Interviewer: The target is the head tail connector from unclassified Caudoviricetes: MVTLEDAKLYLGIDYEDAAVTANVQAALAAAEQTVRGAVGRDVDIYLRDDPRVDMLTQIYLDDLYSNRGTSAKVASATRQLVASMELQLRLELRKAREAAGDGV

The starting minibinder is: SEEEKEKKEFVDKFTRDTAVLFVKMGPKEKKEFLRALVILGAGTKEERIKALRKILELFKKNGMEKEEKEHKEFVKKKGEEKVISFIVNN

Computed backbone of the complex, before any changes:
């Protein structure tokens, strides 16, 4: 899981500023929703602490914080790698959900 | 096709290996890695090759020397530009 402190550290923010913190929080929340949209809404239930989820979250965080949510710079630049990771996570999420007996 | 199979296998393996690498890296190296990904997509030919080599060095520095060698061998086989094209959207 990517924490607010991790997000700040990754973005190179080493000072306290309430407005900056709010912007990072918003970008992190948007990144988390982007991952949920790409992988599945219950990814945090079944794939908690999966390193691929953390990597995708940081990719989208960087794009959303730096680009104000316009064009994803990192994600679009490496579309094949991101798409492969999202597909792998969708399959793993489905397996984890079925193993828990929660599948439809 | 044979090339599509090789691309899929490479991308699947590279993706899994980079996820493991990401867990091992500290925040500074993570930033370097993601910057290298941007350069792979948006850089000049020379800059993109250098970015690929930086990613491979990060594997080696973080105890993934086996994976570093495997990917280096694939790069030697296919060429740096071809491998970069497999990673980025064409």
């Amino acid at each position: 899981m990517v924490t607010l402190e991790d997000a700040k550290l990754y973005l190179g923010i080493d000072y306290e500023d309430a407005a900056v913190t709010a912007n990072v929080q918003a970008a992190l929340a948007a990144a988390e929703q982007t991952v949920r949209g790409a992988v599945g809404r219950d990814v945090d239930i079944y794939l908690r602490d999966d390193p691929r989820v953390d990597m995708l979250t940081q990719i989208y965080l960087d794009d959303l914080y730096s680009n104000r949510g316009t064009s994803a710079k990192v994600a679009s630049a490496t579309r094949q790698l991101v798409a492969s990771m999202e597909l792998q996570l969708r399959l793993e999420l489905r397996k984890a959900r079925e193993a828990a007996g929660d599948g439809v | 096709s044979e090339e599509e199979k090789e691309k899929k296998e490479f991308v699947d393996k590279f993706t899994r290996d980079t996820a493991v690498l990401f867990v091992k890296m500290g925040p500074k190296e993570k930033k370097e890695f993601l910057r290298a990904l941007v350069i792979l997509g948006a850089g000049t030919k020379e800059e993109r090759i250098k970015a690929l080599r930086k990613i491979l060095e990060l594997f080696k520095k973080n105890g993934m020397e086996k994976e570093e060698k495997e990917h280096k061998e694939f790069v030697k086989k296919k060429g740096e530009e071809k491998v970069i094209s497999f990673i980025v959207n064409n």

Designer: Every structure and outcome here is a computed prediction, not a laboratory measurement.

Interviewer: The first mutation is T15V, in helix 1 of the binder. The starting design has no reliable pose, so T15 has no contacts to describe. With valine there, would predicted binding get stronger?

Designer: Yes, it is predicted to strengthen, and this variant becomes the baseline on which new mutations are made. V15 rests against target L81, M85 and Q88. Replacing a hydroxyl with a methyl probably suits that largely nonpolar patch.

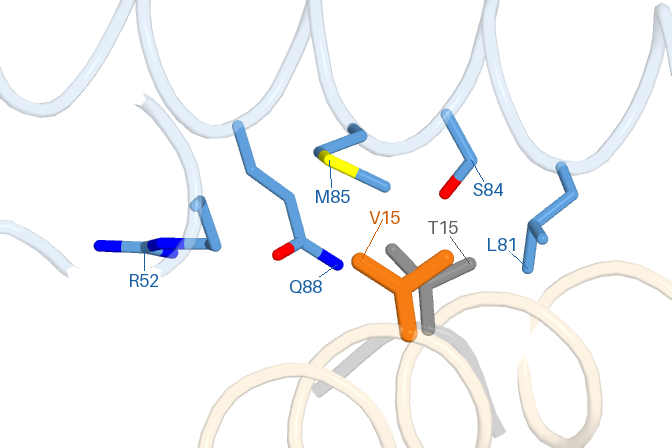
T15V beside target L81, M85 and Q88, with the old side chain gray, the new one orange and target residues blue. Only one of the repeated predictions is pictured each time, with dashes for its possible hydrogen bonds; a bond that most other predictions lack is treated as absent in the text.

Interviewer: Next come K7F, F22L and V88E. In helix 1, binder K7 lies against target Q80, and F22 against target M55 and Q58. Binder V88, in helix 5, grazes target A77 through Q80. Do these mutations strengthen binding?

Designer: No, predicted binding gets much weaker, so the baseline stays. The variant has no dependable pose, and the three mutations' effects can't be separated.

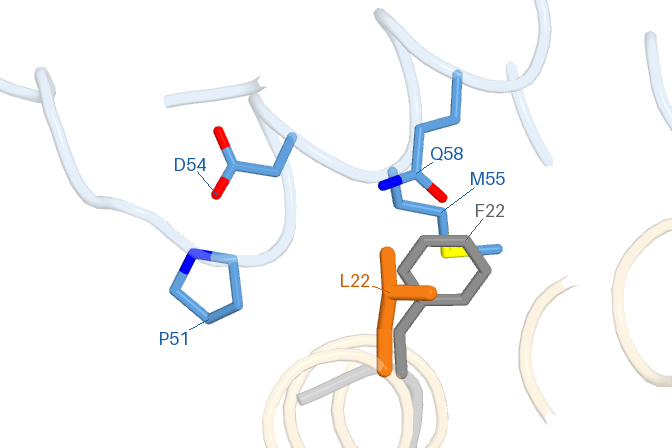
F22L with target P51, D54, M55 and Q58.

Interviewer: Binder K31, in helix 2, brushes target Y10, L11 and G12. True or false: K31L changes binding very little.

Designer: False; modelled binding deteriorates, and lysine stays. The variant can't be placed with confidence. The position may prefer a polar or positive side chain, though such light contacts explain little.

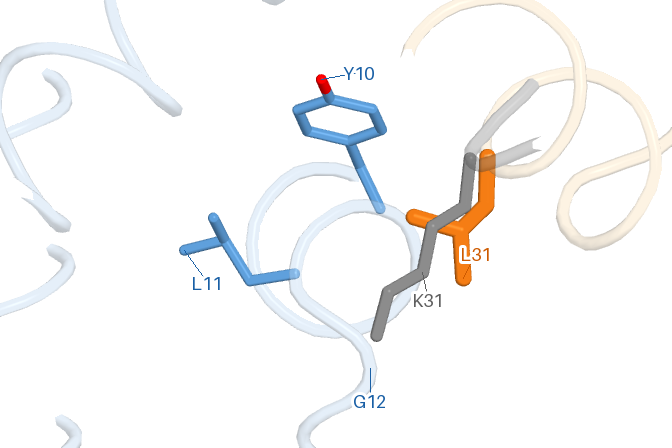
K31L near target Y10, L11 and G12.

Interviewer: Binder L56, in helix 3, makes no consistent target contact. Does L56M reduce the binder's hold?

Designer: No, the predicted hold is essentially unaffected, and the baseline keeps leucine. Methionine also stays off the target, and is presumably a tolerable hydrophobic substitute.

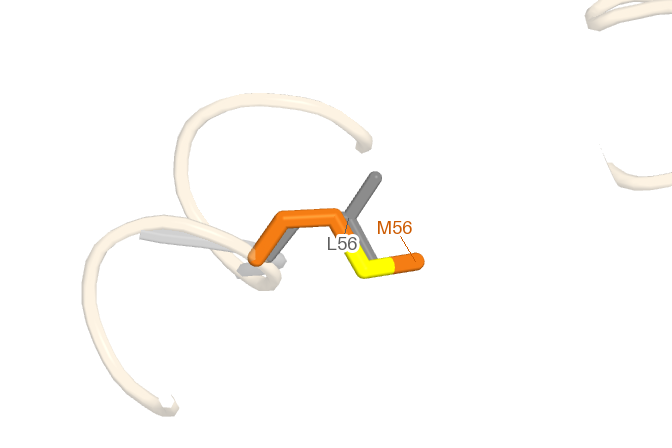
L56M, with no target residue close enough to draw.

Interviewer: Binder A42, in helix 2, also lacks a lasting contact. If the binder carried A42D, would binding get stronger?

Designer: Yes, it is expected to, and A42D joins the baseline. D42 just reaches target A77, while binder K31 gains a hydrogen bond to the backbone of target Y10. The benefit may be indirect, through how helix 2 sits.

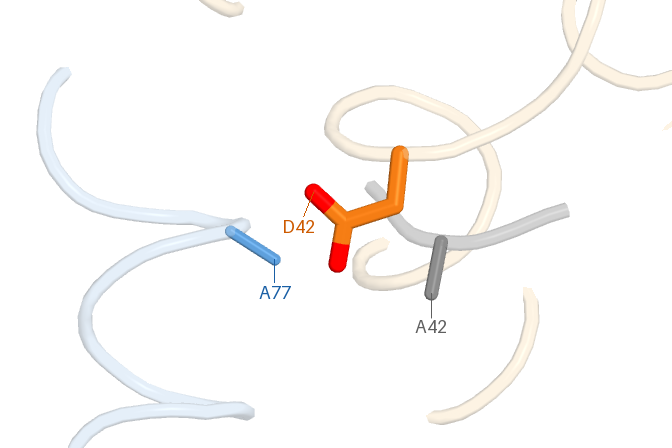
A42D beside target A77.

Interviewer: Now V23T, K31D and V88R. Binder V23, in helix 1, rests on target P51. Binder K31 has that hydrogen bond and leans on target Y10 and L11, while binder V88 skims target A77 and Q80. Does this variant strengthen binding?

Designer: No, computed binding gets weaker, and none is kept. T23 and D31 only graze target P51 and Y10, respectively, and R88 remains peripheral. Binder R16 loses its salt bridge to target E92, and binder L34 its packing against target I59. The thinner interface plausibly explains the decline, without singling out one mutation.

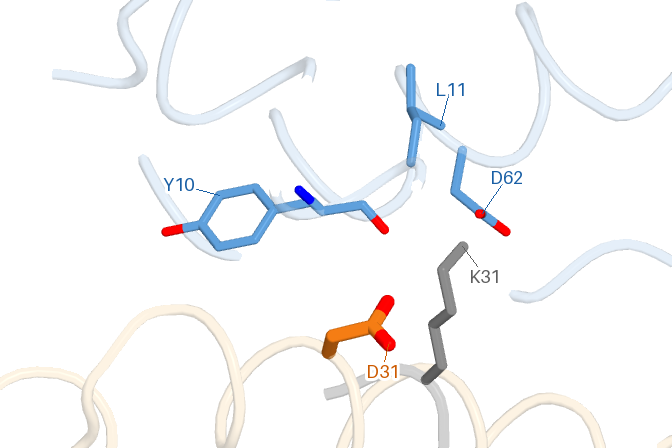
K31D with target Y10, L11 and D62.

Interviewer: Binder D12, in helix 1, hydrogen-bonds to target Q88. In helix 2, binder P27 sits against target L9, and binder F33 against target M55. True or false: D12N, P27V and F33V together change binding very little.

Designer: False; predicted binding deteriorates sharply, and the baseline stands. No reliable pose remains. Losing proline's rigidity, phenylalanine's bulk or aspartate's charge could each contribute.

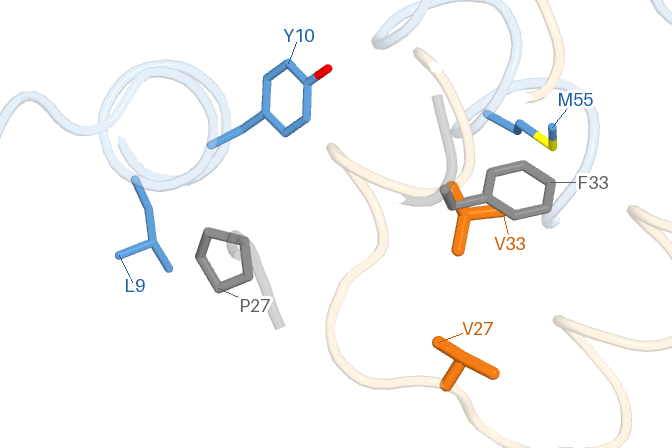
P27V and F33V laid onto the earlier design's pose, with target L9, Y10 and M55.

Interviewer: Binder D17 is in helix 1 but has no regular target partner. Does D17N loosen the hold?

Designer: No, the modelled hold is about the same, so it isn't adopted. N17 finds no partner either, suggesting that this charge matters little.

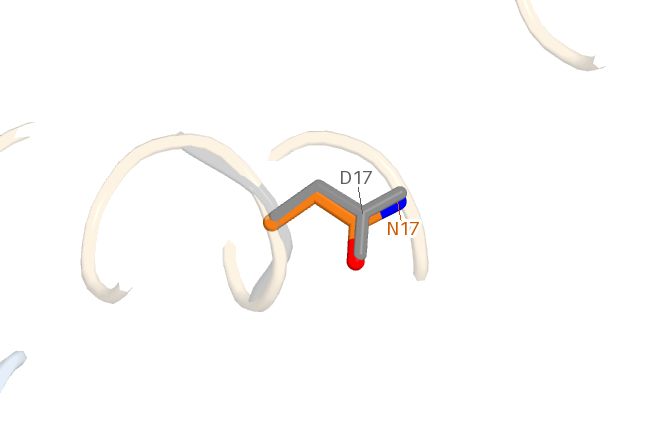
D17N, with no target residue within drawing distance.

Interviewer: Suppose the binder carried D17N together with T18V, where the neighbouring threonine lightly touches target M55. Would binding get stronger?

Designer: Yes, much stronger in the prediction, and both enter the baseline. V18 packs against target M55 and N17 stays clear, although binder K31 loses its packing with target L11. Since D17N alone does little, T18V is the likely driver. As at binder position 15, valine keeps threonine's shape while offering methionine a nonpolar surface.

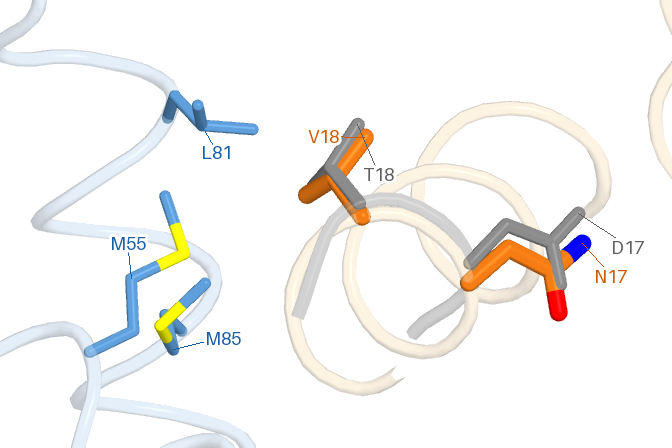
T18V and D17N with target M55, L81 and M85.

Interviewer: Binder N62, in helix 3, has no persistent target contact. Does N62H strengthen binding?

Designer: Yes, it strengthens predicted binding and is carried forward. H62 doesn't engage the target either. Binder L34 gains packing against target V74, but binder K31 loses its hydrogen bond to target Y10, and binder L37 its packing against target L81. These shifts don't clearly explain the gain.

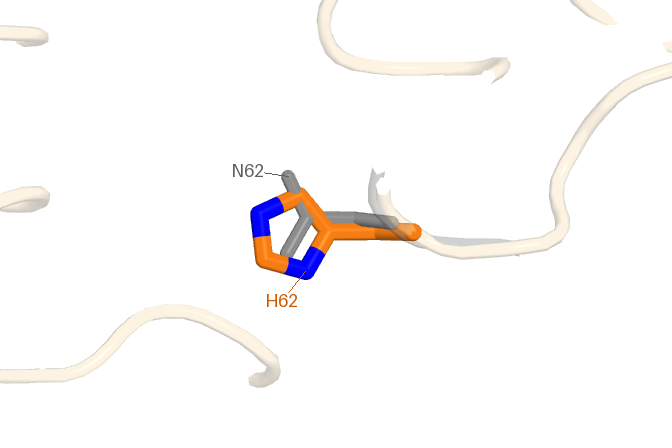
N62H, with no target residue near enough to show.

Interviewer: Binder R16, in helix 1, lies against target Q88 and forms a salt bridge with target E92, close to the like-charged target R52. Binder N90, at the chain's end, has no stable contact. True or false: R16Y with N90S changes binding very little.

Designer: True, as modelled, and neither is kept. Y16 lies against target R52, and S90 brushes target Q80 and S84. New packing and relief of repulsion may offset the lost salt bridge.

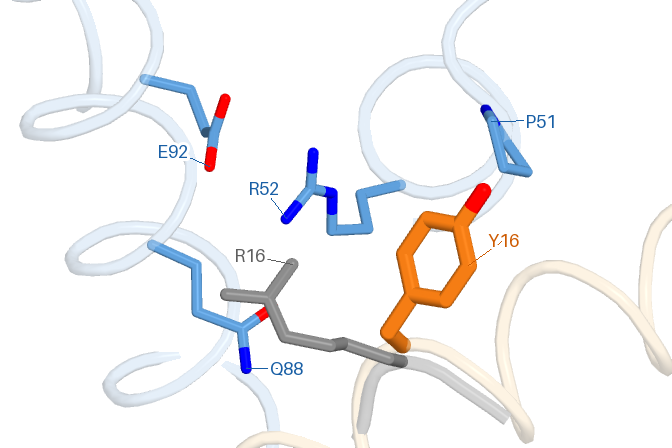
R16Y among target P51, R52, Q88 and E92.

Interviewer: L56M comes up on this newer baseline, with the leucine still making no consistent contact. Does it reduce the hold?

Designer: No, the computed hold hardly changes, and leucine stays. M56 again has no regular partner on the target.

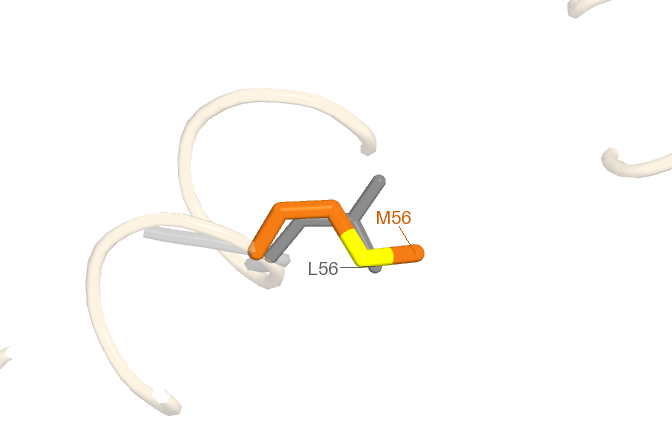
L56M, without any target residue close enough to appear.

Interviewer: Binder F22 rests on target M55 and Q58. If the binder carried F22L alone, would binding get stronger?

Designer: No, it is predicted to weaken greatly, so phenylalanine remains. L22 keeps packing against target M55 but not Q58. Other contacts rearrange: binder V15 trades target S84 for L81, binder R16 leaves target Q88 and R52, and binder K7 and V88 settle against target Q80 and A77. Leucine probably can't replace the ring's broad surface, so the binder seats differently.

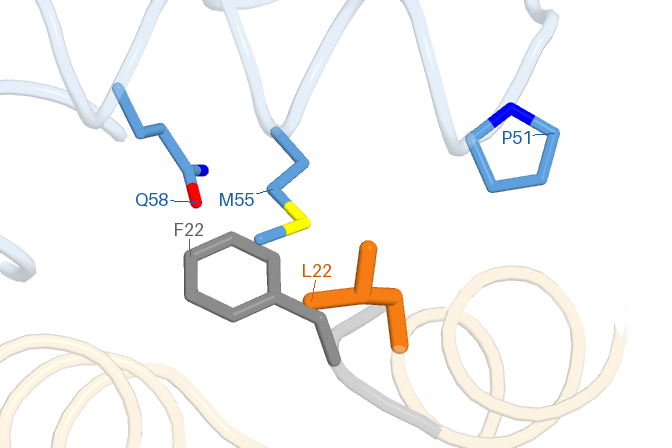
F22L beside target P51, M55 and Q58.

Interviewer: Next are V38A, H71M and K78R. Binder V38, in helix 2, presses on target V74 and A77. The other two, in helix 4, have no lasting target contacts. Do they strengthen binding?

Designer: Yes, modelled binding strengthens, and all three join the baseline. A38 only grazes target A75, while M71 and R78 stay off the interface. Binder K30 gains a hydrogen bond to target Q58, and binder K31 regains its bond to target Y10's backbone. Binder L37 picks up target A77, while binder L34 loses target V74. The smaller alanine might let helix 2 settle better, but no variant isolates it.

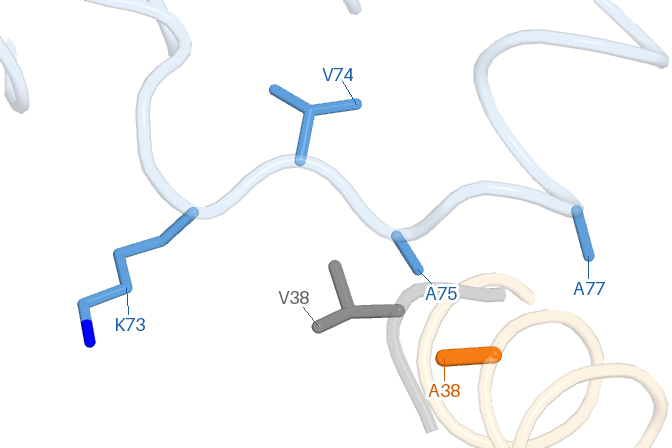
V38A with target K73, V74, A75 and A77.

Interviewer: Binder F22 now contacts target Y10, M55 and Q58. Binder L37, in helix 2, contacts target A77, T78 and L81, and binder E67, in helix 4, has no regular partner. True or false: F22L, L37I and E67D together change binding very little.

Designer: False; predicted binding falls steeply, and all are dropped. L22 packs against target P51 and M55 only, I37 loses target T78, and D67 stays clear. Binder V18 moves from target M55 to M85, while binder V15 and A19 lose target S84 and P51. F22L is the likely suspect given its earlier effect, though the others may contribute.

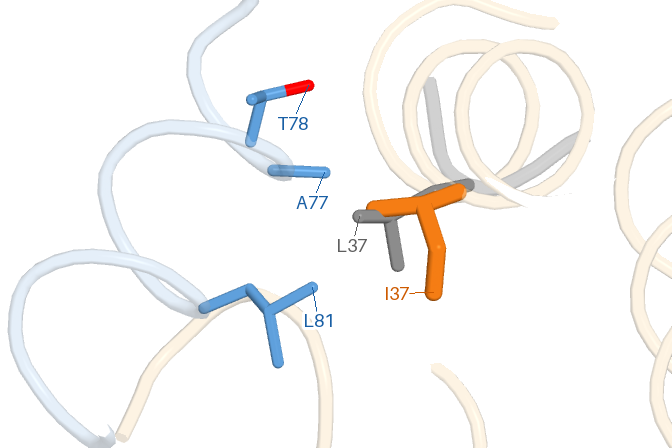
L37I beside target A77, T78 and L81.

Interviewer: With that ring still against target Y10, M55 and Q58, does F22L by itself reduce this baseline's hold?

Designer: Yes, the predicted hold is greatly reduced, and F22 stays. The variant has no trustworthy pose. This mutation alone could therefore account for the previous variant's decline.

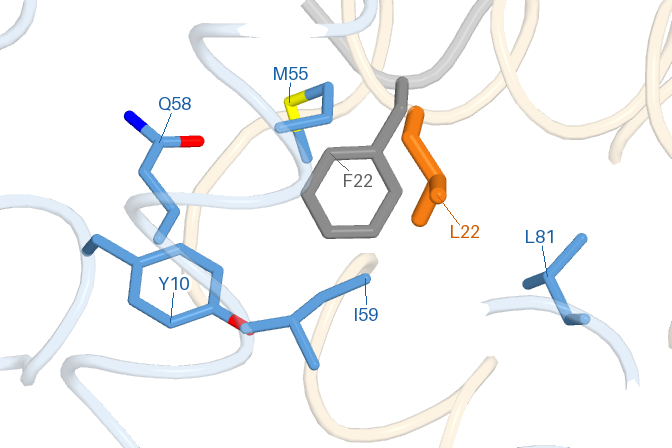
F22L among target Y10, M55, Q58, I59 and L81.

Interviewer: Binder V15 sits against target S84, M85 and Q88. With V15I, would binding get stronger?

Designer: No, it is expected to stay about the same, so valine remains. I15 meets the same residues, suggesting that the extra carbon fits but adds little.

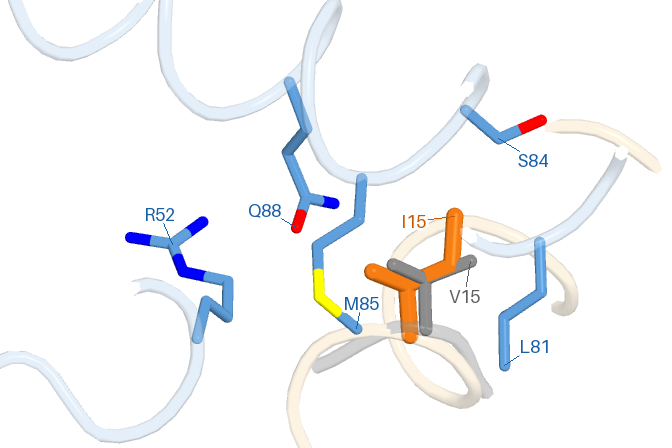
V15I with target S84, M85 and Q88.

Interviewer: Now R16P, F22H and K30W. Binder R16 meets target Q88 and E92, near R52, and binder F22 meets target Y10, M55 and Q58. Binder K30, in helix 2, lies along target Y10 and Q58, hydrogen-bonding to the latter. Does this variant strengthen binding?

Designer: No, computed binding gets far weaker, and the baseline is unchanged. No convincing pose emerges. Proline may disrupt helix 1, histidine is smaller and more polar than phenylalanine, and tryptophan may crowd lysine's site, but their shares are unknown.

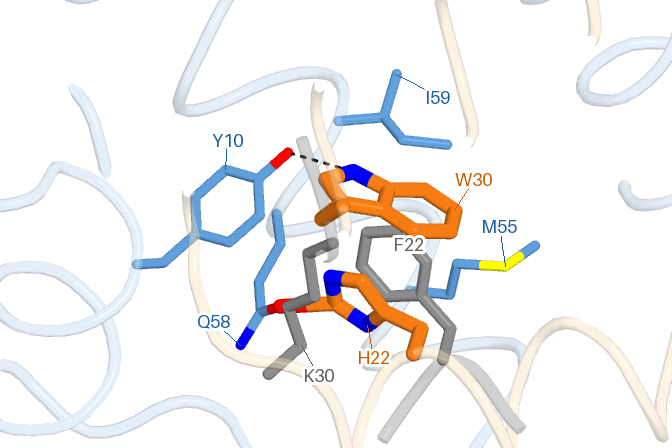
K30W and F22H with target Y10, M55, Q58 and I59.

Interviewer: Which design comes out best overall?

Designer: The one carrying T15V, D17N, T18V, V38A, A42D, N62H, H71M and K78R. It has a confidently modelled interface and is predicted to bind far better than the start. Its sequence is: SEEEKEKKEFVDKFVRNVAVLFVKMGPKEKKEFLRALAILGDGTKEERIKALRKILELFKKHGMEKEEKEMKEFVKKRGEEKVISFIVNN

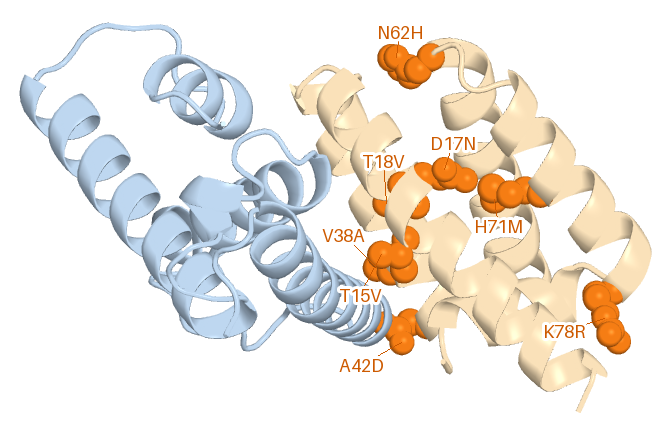
The whole final complex, with the target pale blue, the binder pale orange and side chains that differ from the start as orange spheres.

Interviewer: What does this target want from a binder?

Designer: The predictions favor a nonpolar face on binder helix 1. That means valine or isoleucine at 15 against target M85, valine at 18 against target M55, and phenylalanine at 22 against target Y10, M55 and Q58. Binder A19 and V23 extend that face over target P51. Alongside it, binder D12 hydrogen-bonds to target Q88, and binder R16 pairs with target E92, though that salt bridge appears replaceable.

On helix 2, the favored design has lysines at 30 and 31 hydrogen-bonding to target Q58 and the backbone of Y10. Nonpolar binder P27, L34 and L37 cover target L9, I59 and the patch around L81, respectively. At the chain's end, binder V88 rests on target A77, and binder N90 hydrogen-bonds to target Q80 and S84. Of these positions, only 31 is mutated alone, so the other preferences are less certain. Aspartate at binder 42 and histidine at 62 are also favored, apparently indirectly.

The predictions argue against threonine at binder positions 15 and 18, leucine at 31 and, most consistently, trading the phenylalanine at 22 for leucine.